# A nanobody against a RelE/StbE toxin

Let's begin with a methionine, a flexible, oily side chain on a helix, right beside an arginine. It belongs to our target, a bacterial mRNA interferase toxin of the RelE/StbE family, from a type II toxin-antitoxin system.

Here is the target: MWQVLFTEKSEQEIKSSIKKGDISEDDMRVISIWIKQVKKHGPESLGQNSNWNDHALDRQWSGHRASNYSFNGRIIYRVDGKKIIVKVVRITPDHDYS

And here is our starting nanobody: QVQLQESGGGSVQPGGSLTLSCAASGYEGYLINMGWFRQAPGKENEGVAAIFDIFGYKTYADSVKGRFTISRDNAKDTVYLRMNSLKPEDTAIYYCASLVYSPRSGSEYLYWGQGTQVTVSS

Predicted starting complex, target first:
Amino acid sequence: MWQVLFTEKSEQEIKSSIKKGDISEDDMRVISIWIKQVKKHGPESLGQNSNWNDHALDRQWSGHRASNYSFNGRIIYRVDGKKIIVKVVRITPDHDYS
Amino acid sequence: QVQLQESGGGSVQPGGSLTLSCAASGYEGYLINMGWFRQAPGKENEGVAAIFDIFGYKTYADSVKGRFTISRDNAKDTVYLRMNSLKPEDTAIYYCASLVYSPRSGSEYLYWGQGTQVTVSS
């Protein structure tokens, strides 16, 4: 079984974004689906639905991947054994994941 | 067949407490969130509280903040609403609601319980 873990920074970012309204209730539902999908079927299962647009990142995020939870919203994570480590959850421009 | 089994309603005096529970079963797919709505006689349905998977994030209607607490036991697919400091205005039928995502269809489906009566009167 896969585990999904959030860094302290990503957890704080989600909570702040929800409070500011940058993550809507609809976005929370999509993020919840993502979590359950990867817990049950692993990160490779994200390729089964093109709406995730799941892909590897390069440069400063080399070794990480991104999935979409909305048009502009991204989940940035890496895989470490059977653990998914979520680093970033926010609205980002396409080429700026910092 | 998805079923939401509510329990815990009843009659109490003003200032009293009740705890509602709702157990979800029979769903296919992922249980995304659960929550409570209420409908008083002659009024529209009103969201009361909801709980999400993301860190157990909770939302409350302004009218119940500080008095009601939502919680979830994920092992049992059960959500609870602890209602304290009840007022006559809280009198309503309380409905459990659940959103289920089906990976097979790619759709979300909203399910409702049959409701449980809460009556607050002296």

Numbering is sequential along each chain, with no antibody scheme. Every structure and outcome here is a computed prediction, not a laboratory measurement.

That methionine is target M28, and the binder meets it with CDR2. Further along, CDR1 and CDR3 reach target R29 and I33, while CDR1 and CDR2 meet target K36. Each trial edits the best design so far, which we call the working design.

## Trial 1: L31P, I54G and Y57I

Binder L31, in CDR1, grazes target K36. In CDR2, I54 rests on target M28 and I31, and Y57 on target I18 and M28. Computationally, the binder carrying these edits binds less well than the working design. No reliable pose emerges; lost nonpolar bulk or an altered loop backbone could be responsible.

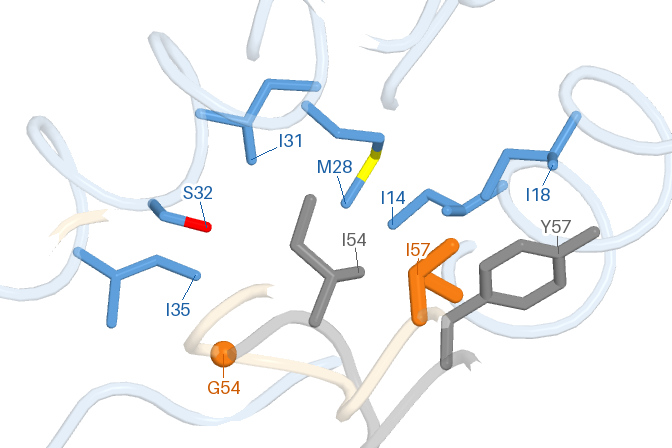
I54G and Y57I near target I18, M28 and I31, with old side chains gray, new ones orange and target residues blue. These views use one predicted model apiece and draw its polar contacts as dashes; the discussion ignores those that don't recur across predictions.

## Trial 2: D53N, T59S and E108P

Binder D53 (CDR2) and E108 (CDR3) form salt bridges with target K36 and R29 respectively, while binder T59 brushes target E25. When these edits are introduced, predicted binding weakens. The pose is uncertain, but removing both acids plausibly costs those bridges.

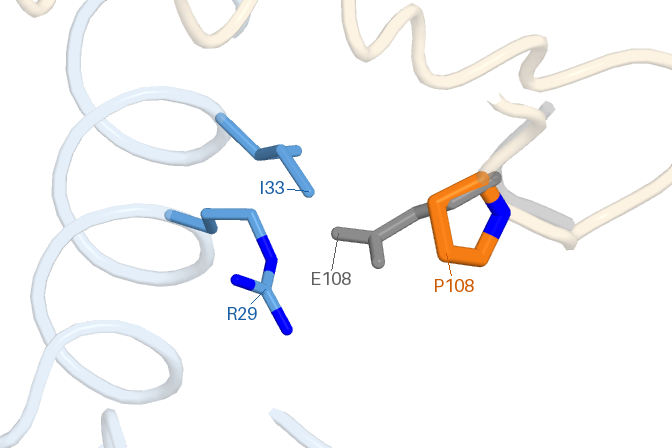
E108P, overlaid on the earlier pose, near target R29 and I33.

## Trial 3: Y30E, L31I and D53Q

In CDR1, Y30 lies against target K36 and hydrogen-bonds to target Q37. Binder L31 skims that same lysine, and D53 pairs with it. This variant is expected to come out behind the working design. It has no dependable pose, and again a lost salt bridge is one suspect.

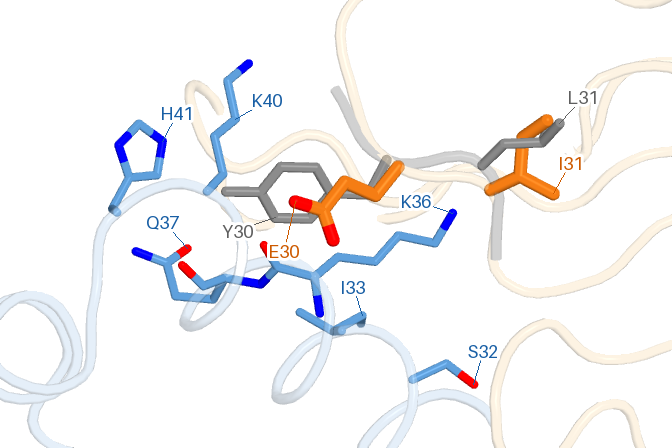
Y30E and L31I, overlaid on the earlier pose, near target K36 and Q37.

## Trial 4: F52W, R104D and E108D

F52, in CDR2, touches target E25 and M28. In CDR3, R104 has no steady partner, and E108 pairs with target R29. The predicted verdict is stabilizing for binding, so we carry all three edits forward.

W52 keeps its neighbours and adds target R29, while the shorter D108 keeps the bridge and now also lies against that arginine. A snugger fit around R29 may explain the gain, though we cannot credit any single edit.

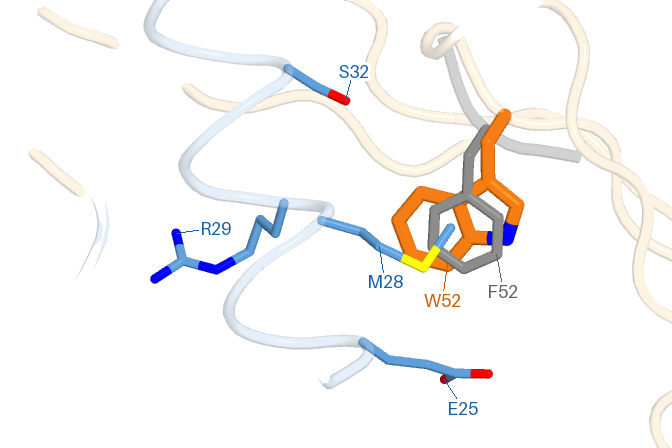
F52W beside target E25, M28 and R29.

## Trial 5: Y101E

Binder Y101, in CDR3, leans on target I33. For the Y101E variant, the modelled interface binds far worse, with no trustworthy pose. A charged carboxylate is probably a poor substitute for a ring against isoleucine.

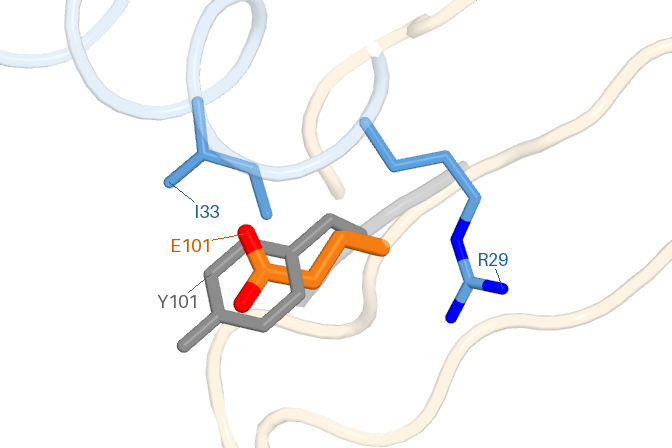
Y101E near target R29 and I33.

## Trial 6: I54L, F55T and Y101W

Binder I54 touches target M28, I31 and S32; binder F55 nestles among target F6, E11, I14 and K15; binder Y101 covers target I33. Computationally, this variant compares very unfavorably with the working design. Its placement is unresolved, though threonine seems unlikely to fill the space phenylalanine leaves.

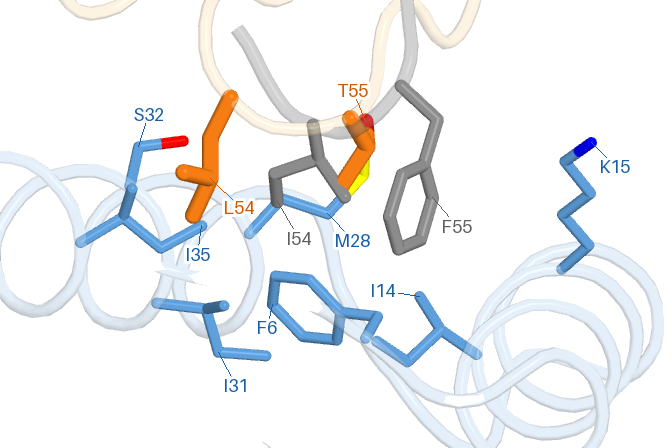
I54L and F55T, overlaid on the earlier pose, near target F6, I14 and M28.

## Trial 7: Y30V

Now take binder Y30 alone, with its hold on target K36 and Q37. When valine is introduced, predicted binding is weakened. V30 touches target I33 and K36, the hydrogen bond goes, and binder I32 loses target I33. Perhaps the branched valine disturbs its neighbour's packing.

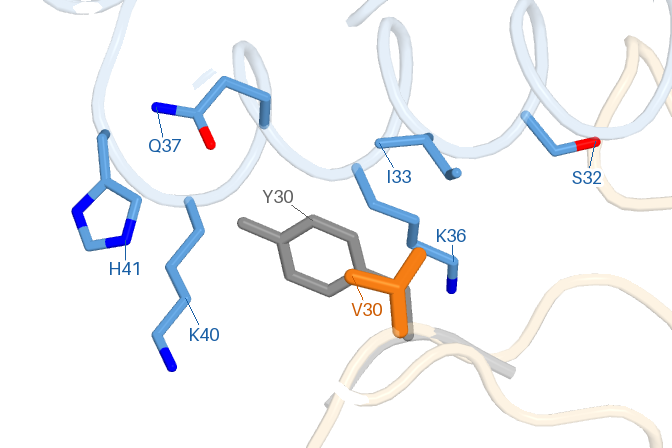
Y30V near target I33, K36 and Q37.

## Trial 8: Y57S

Binder Y57 spans target I18 and M28. With serine there, the prediction falls far behind the working design. No clear pose remains, and the likely reason is that a small polar side chain cannot cover this oily patch.

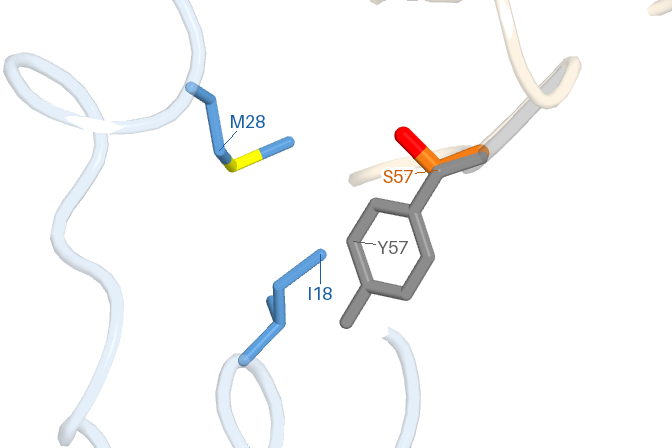
Y57S, overlaid on the earlier pose, near target I18 and M28.

## Trial 9: L31K, I32L and D53K

I32, in CDR1, sits against target R29, S32 and I33. Binder L31 grazes target K36, the salt-bridge partner of binder D53. The computed verdict is strongly destabilizing. We have no firm pose, but the new lysines may repel K36.

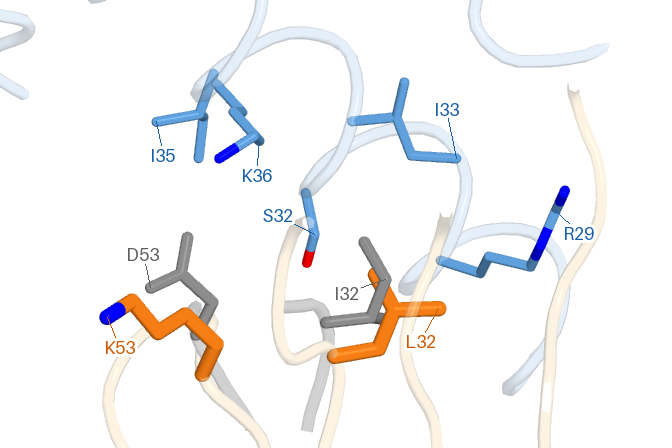
I32L and D53K near target S32, I33 and K36.

## Trial 10: L31Y, I32F and I54V

Binder L31 is peripheral, whereas I32 and I54 press on the target helix between M28 and I33. This variant is predicted to bind far worse, and its contacts are uncertain. Phenylalanine might crowd the helix, or valine might leave a gap.

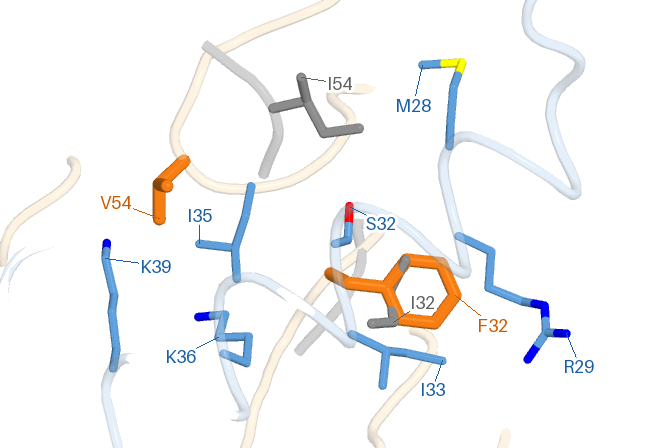
I54V and I32F, overlaid on the earlier pose, near target M28, S32 and I33.

## Trial 11: F55Y, Y57W and Y101W

These rings touch target residues including F6, I18 and I33, respectively. Computationally, the binder with all three enlarged fares far worse than the working design. No convincing pose appears, which suggests that staying aromatic is not enough and shape matters too.

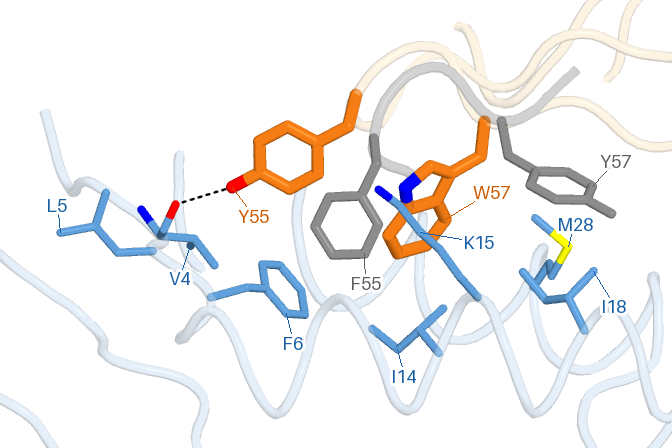
F55Y and Y57W near target F6, I14, I18 and M28.

## Trial 12: L31M

Binder L31 makes only glancing contact with target K36. When methionine is introduced, predicted binding is essentially unchanged, and we keep leucine. M31 is just as loosely engaged, so this side chain probably contributes little.

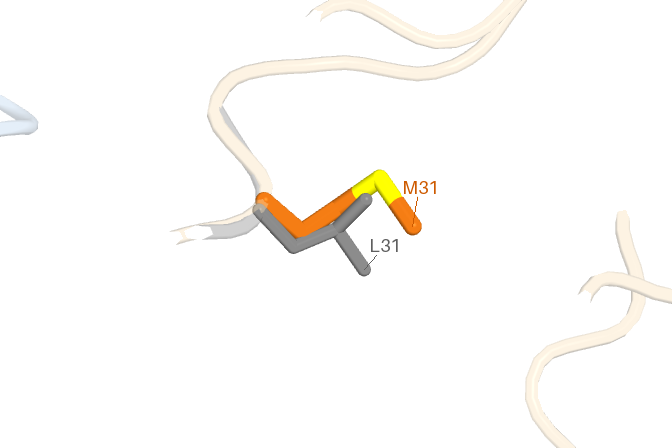
L31M, with no target residue near enough to draw.

## Trial 13: Y57W

Here only binder Y57, over target I18 and M28, changes. Tryptophan is expected to come out level with the working design, so tyrosine stays. W57 adds target K15 and K19, but binder I32 loses target I33, and the effects may cancel. Apparently this edit alone does not explain trial 11.

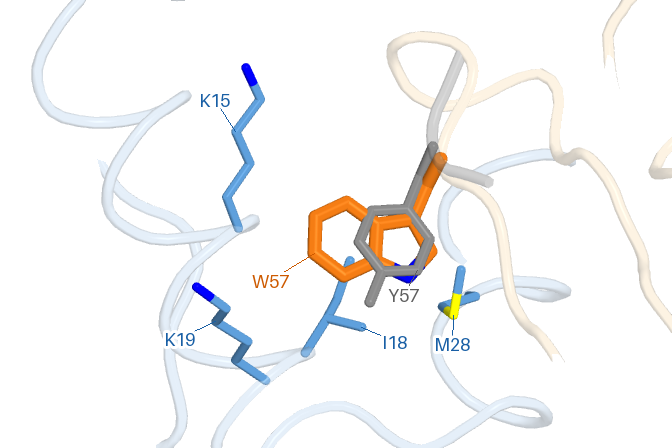
Y57W among target K15, I18, K19 and M28.

## Trial 14: L31F, F55L and Y57E

Binder L31 sits at the rim, while F55 and Y57 together cover target F6, I14, I18 and M28. The modelled verdict is heavily destabilizing, without a settled pose. Losing both CDR2 rings and bringing an acid to nonpolar surface is a plausible cause.

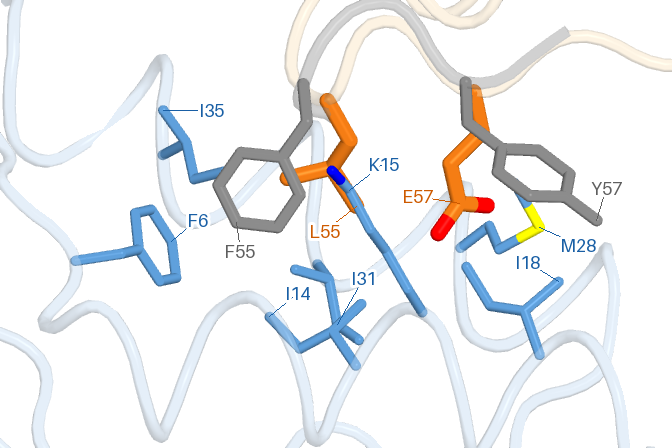
F55L and Y57E, overlaid on the earlier pose, near target F6, I18 and M28.

## Trial 15: Y30A, D53M and D108A

Binder Y30 hydrogen-bonds to target Q37, and D53 and D108 pair with target K36 and R29. For this variant, the predicted interface binds far worse. We cannot read its contacts reliably, but neither salt bridge can survive, which probably matters.

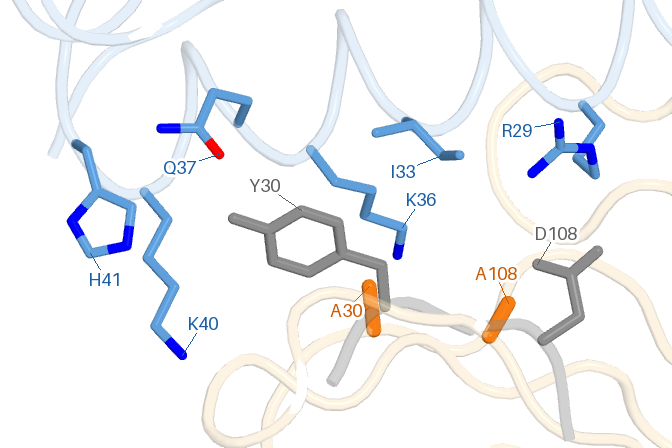
Y30A and D108A, overlaid on the earlier pose, near target R29, K36 and Q37.

## Trial 16: Y57F

This edit takes the hydroxyl off binder Y57, which lies on target I18 and M28. Computationally, the variant binds comparably to the working design, and we retain tyrosine. F57 touches target K15 and I18 but leaves M28. Taken with serine and tryptophan, this suggests that the ring matters more than the hydroxyl.

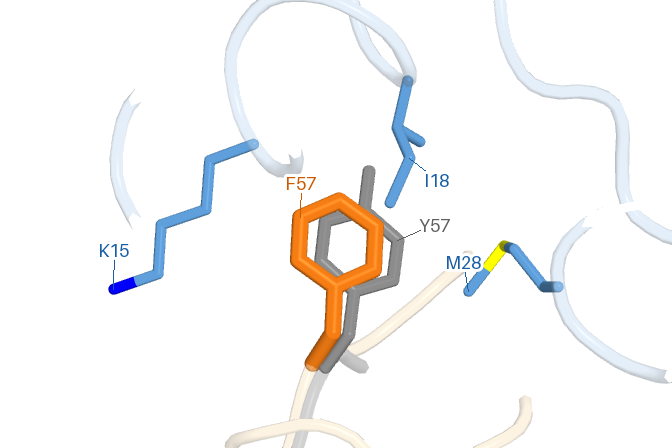
Y57F near target K15, I18 and M28.

## Trial 17: I32Y, W52Y and I54T

Binder I32, W52 and I54 line the target helix from E25 to I33. When these edits are introduced, predicted binding drops sharply. With the pose in doubt, we can only suspect crowding at position 32 or poorer cover for target M28.

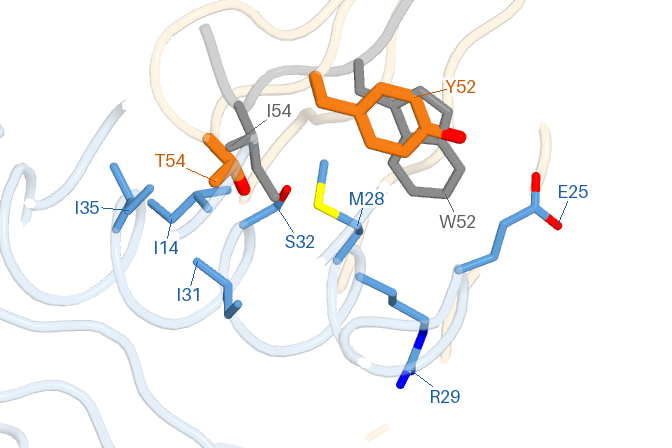
I54T and W52Y near target E25, M28 and I31.

## Trial 18: I32M, F55S and Y57H

Binder I32 meets target R29, S32 and I33, while F55 and Y57 cover the patch around target I14 and I18. The variant is expected to trail the working design by a wide margin. It finds no stable placement, possibly because serine and histidine are too polar for that patch.

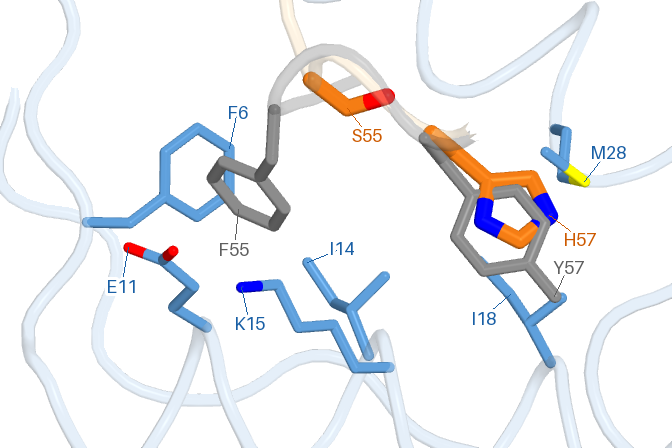
F55S and Y57H, overlaid on the earlier pose, near target F6, I14 and I18.

## Trial 19: Y30N

Binder Y30 rests on target K36 and Q37, hydrogen-bonding to the latter. The predicted verdict on asparagine is strongly stabilizing, and the edit joins the working design.

N30 itself touches only target K36. Elsewhere, though, binder D53 gains a hydrogen bond to target S32, and binder Y101 now reaches target K36 and hydrogen-bonds to Q37. A compact polar residue may let the surrounding loops settle closer. Size alone seems insufficient, since valine fared worse than tyrosine.

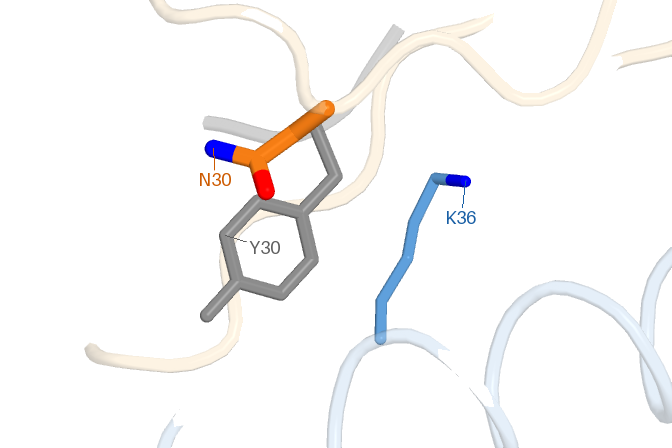
Y30N beside target K36, with the old binder overlaid on the new pose.

## The design with Y30N, F52W, R104D and E108D

Here is the best design overall: QVQLQESGGGSVQPGGSLTLSCAASGYEGNLINMGWFRQAPGKENEGVAAIWDIFGYKTYADSVKGRFTISRDNAKDTVYLRMNSLKPEDTAIYYCASLVYSPDSGSDYLYWGQGTQVTVSS

It is predicted to bind far better than the start, with moderate confidence in the modelled interface. In that model, the backbone of binder L31 hydrogen-bonds to target K36, binder P103 touches target K36 and K40, and binder D104 hydrogen-bonds to target H41.

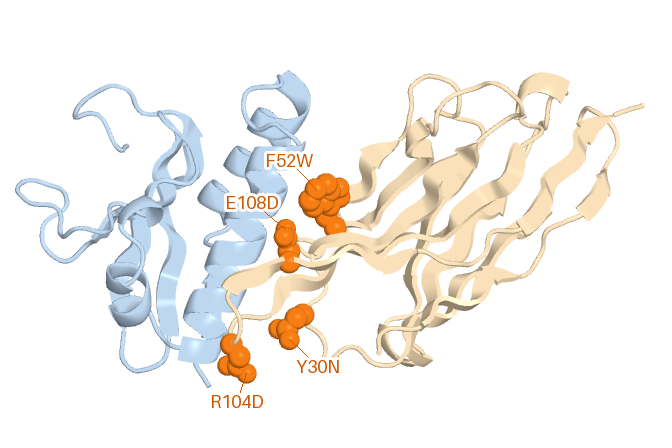
The final complex, with the target pale blue, the binder pale orange and side chains changed from the start as orange spheres.

## What this target wants

The predictions favor nonpolar cover around target M28 and the patch containing F6, I14 and I18, supplied by binder W52, I54, F55 and a ring at 57, where tyrosine, phenylalanine and tryptophan do about equally well. They favor acids at binder 53 and 108, facing target K36 and R29. They also favor binder I32 and Y101 against target I33, and asparagine at binder 30.

They argue against serine at binder 57, glutamate at 101 and valine at 30. Removing the bridging acids or replacing binder I32, I54 or F55 also looks risky, although that evidence comes only from combined edits.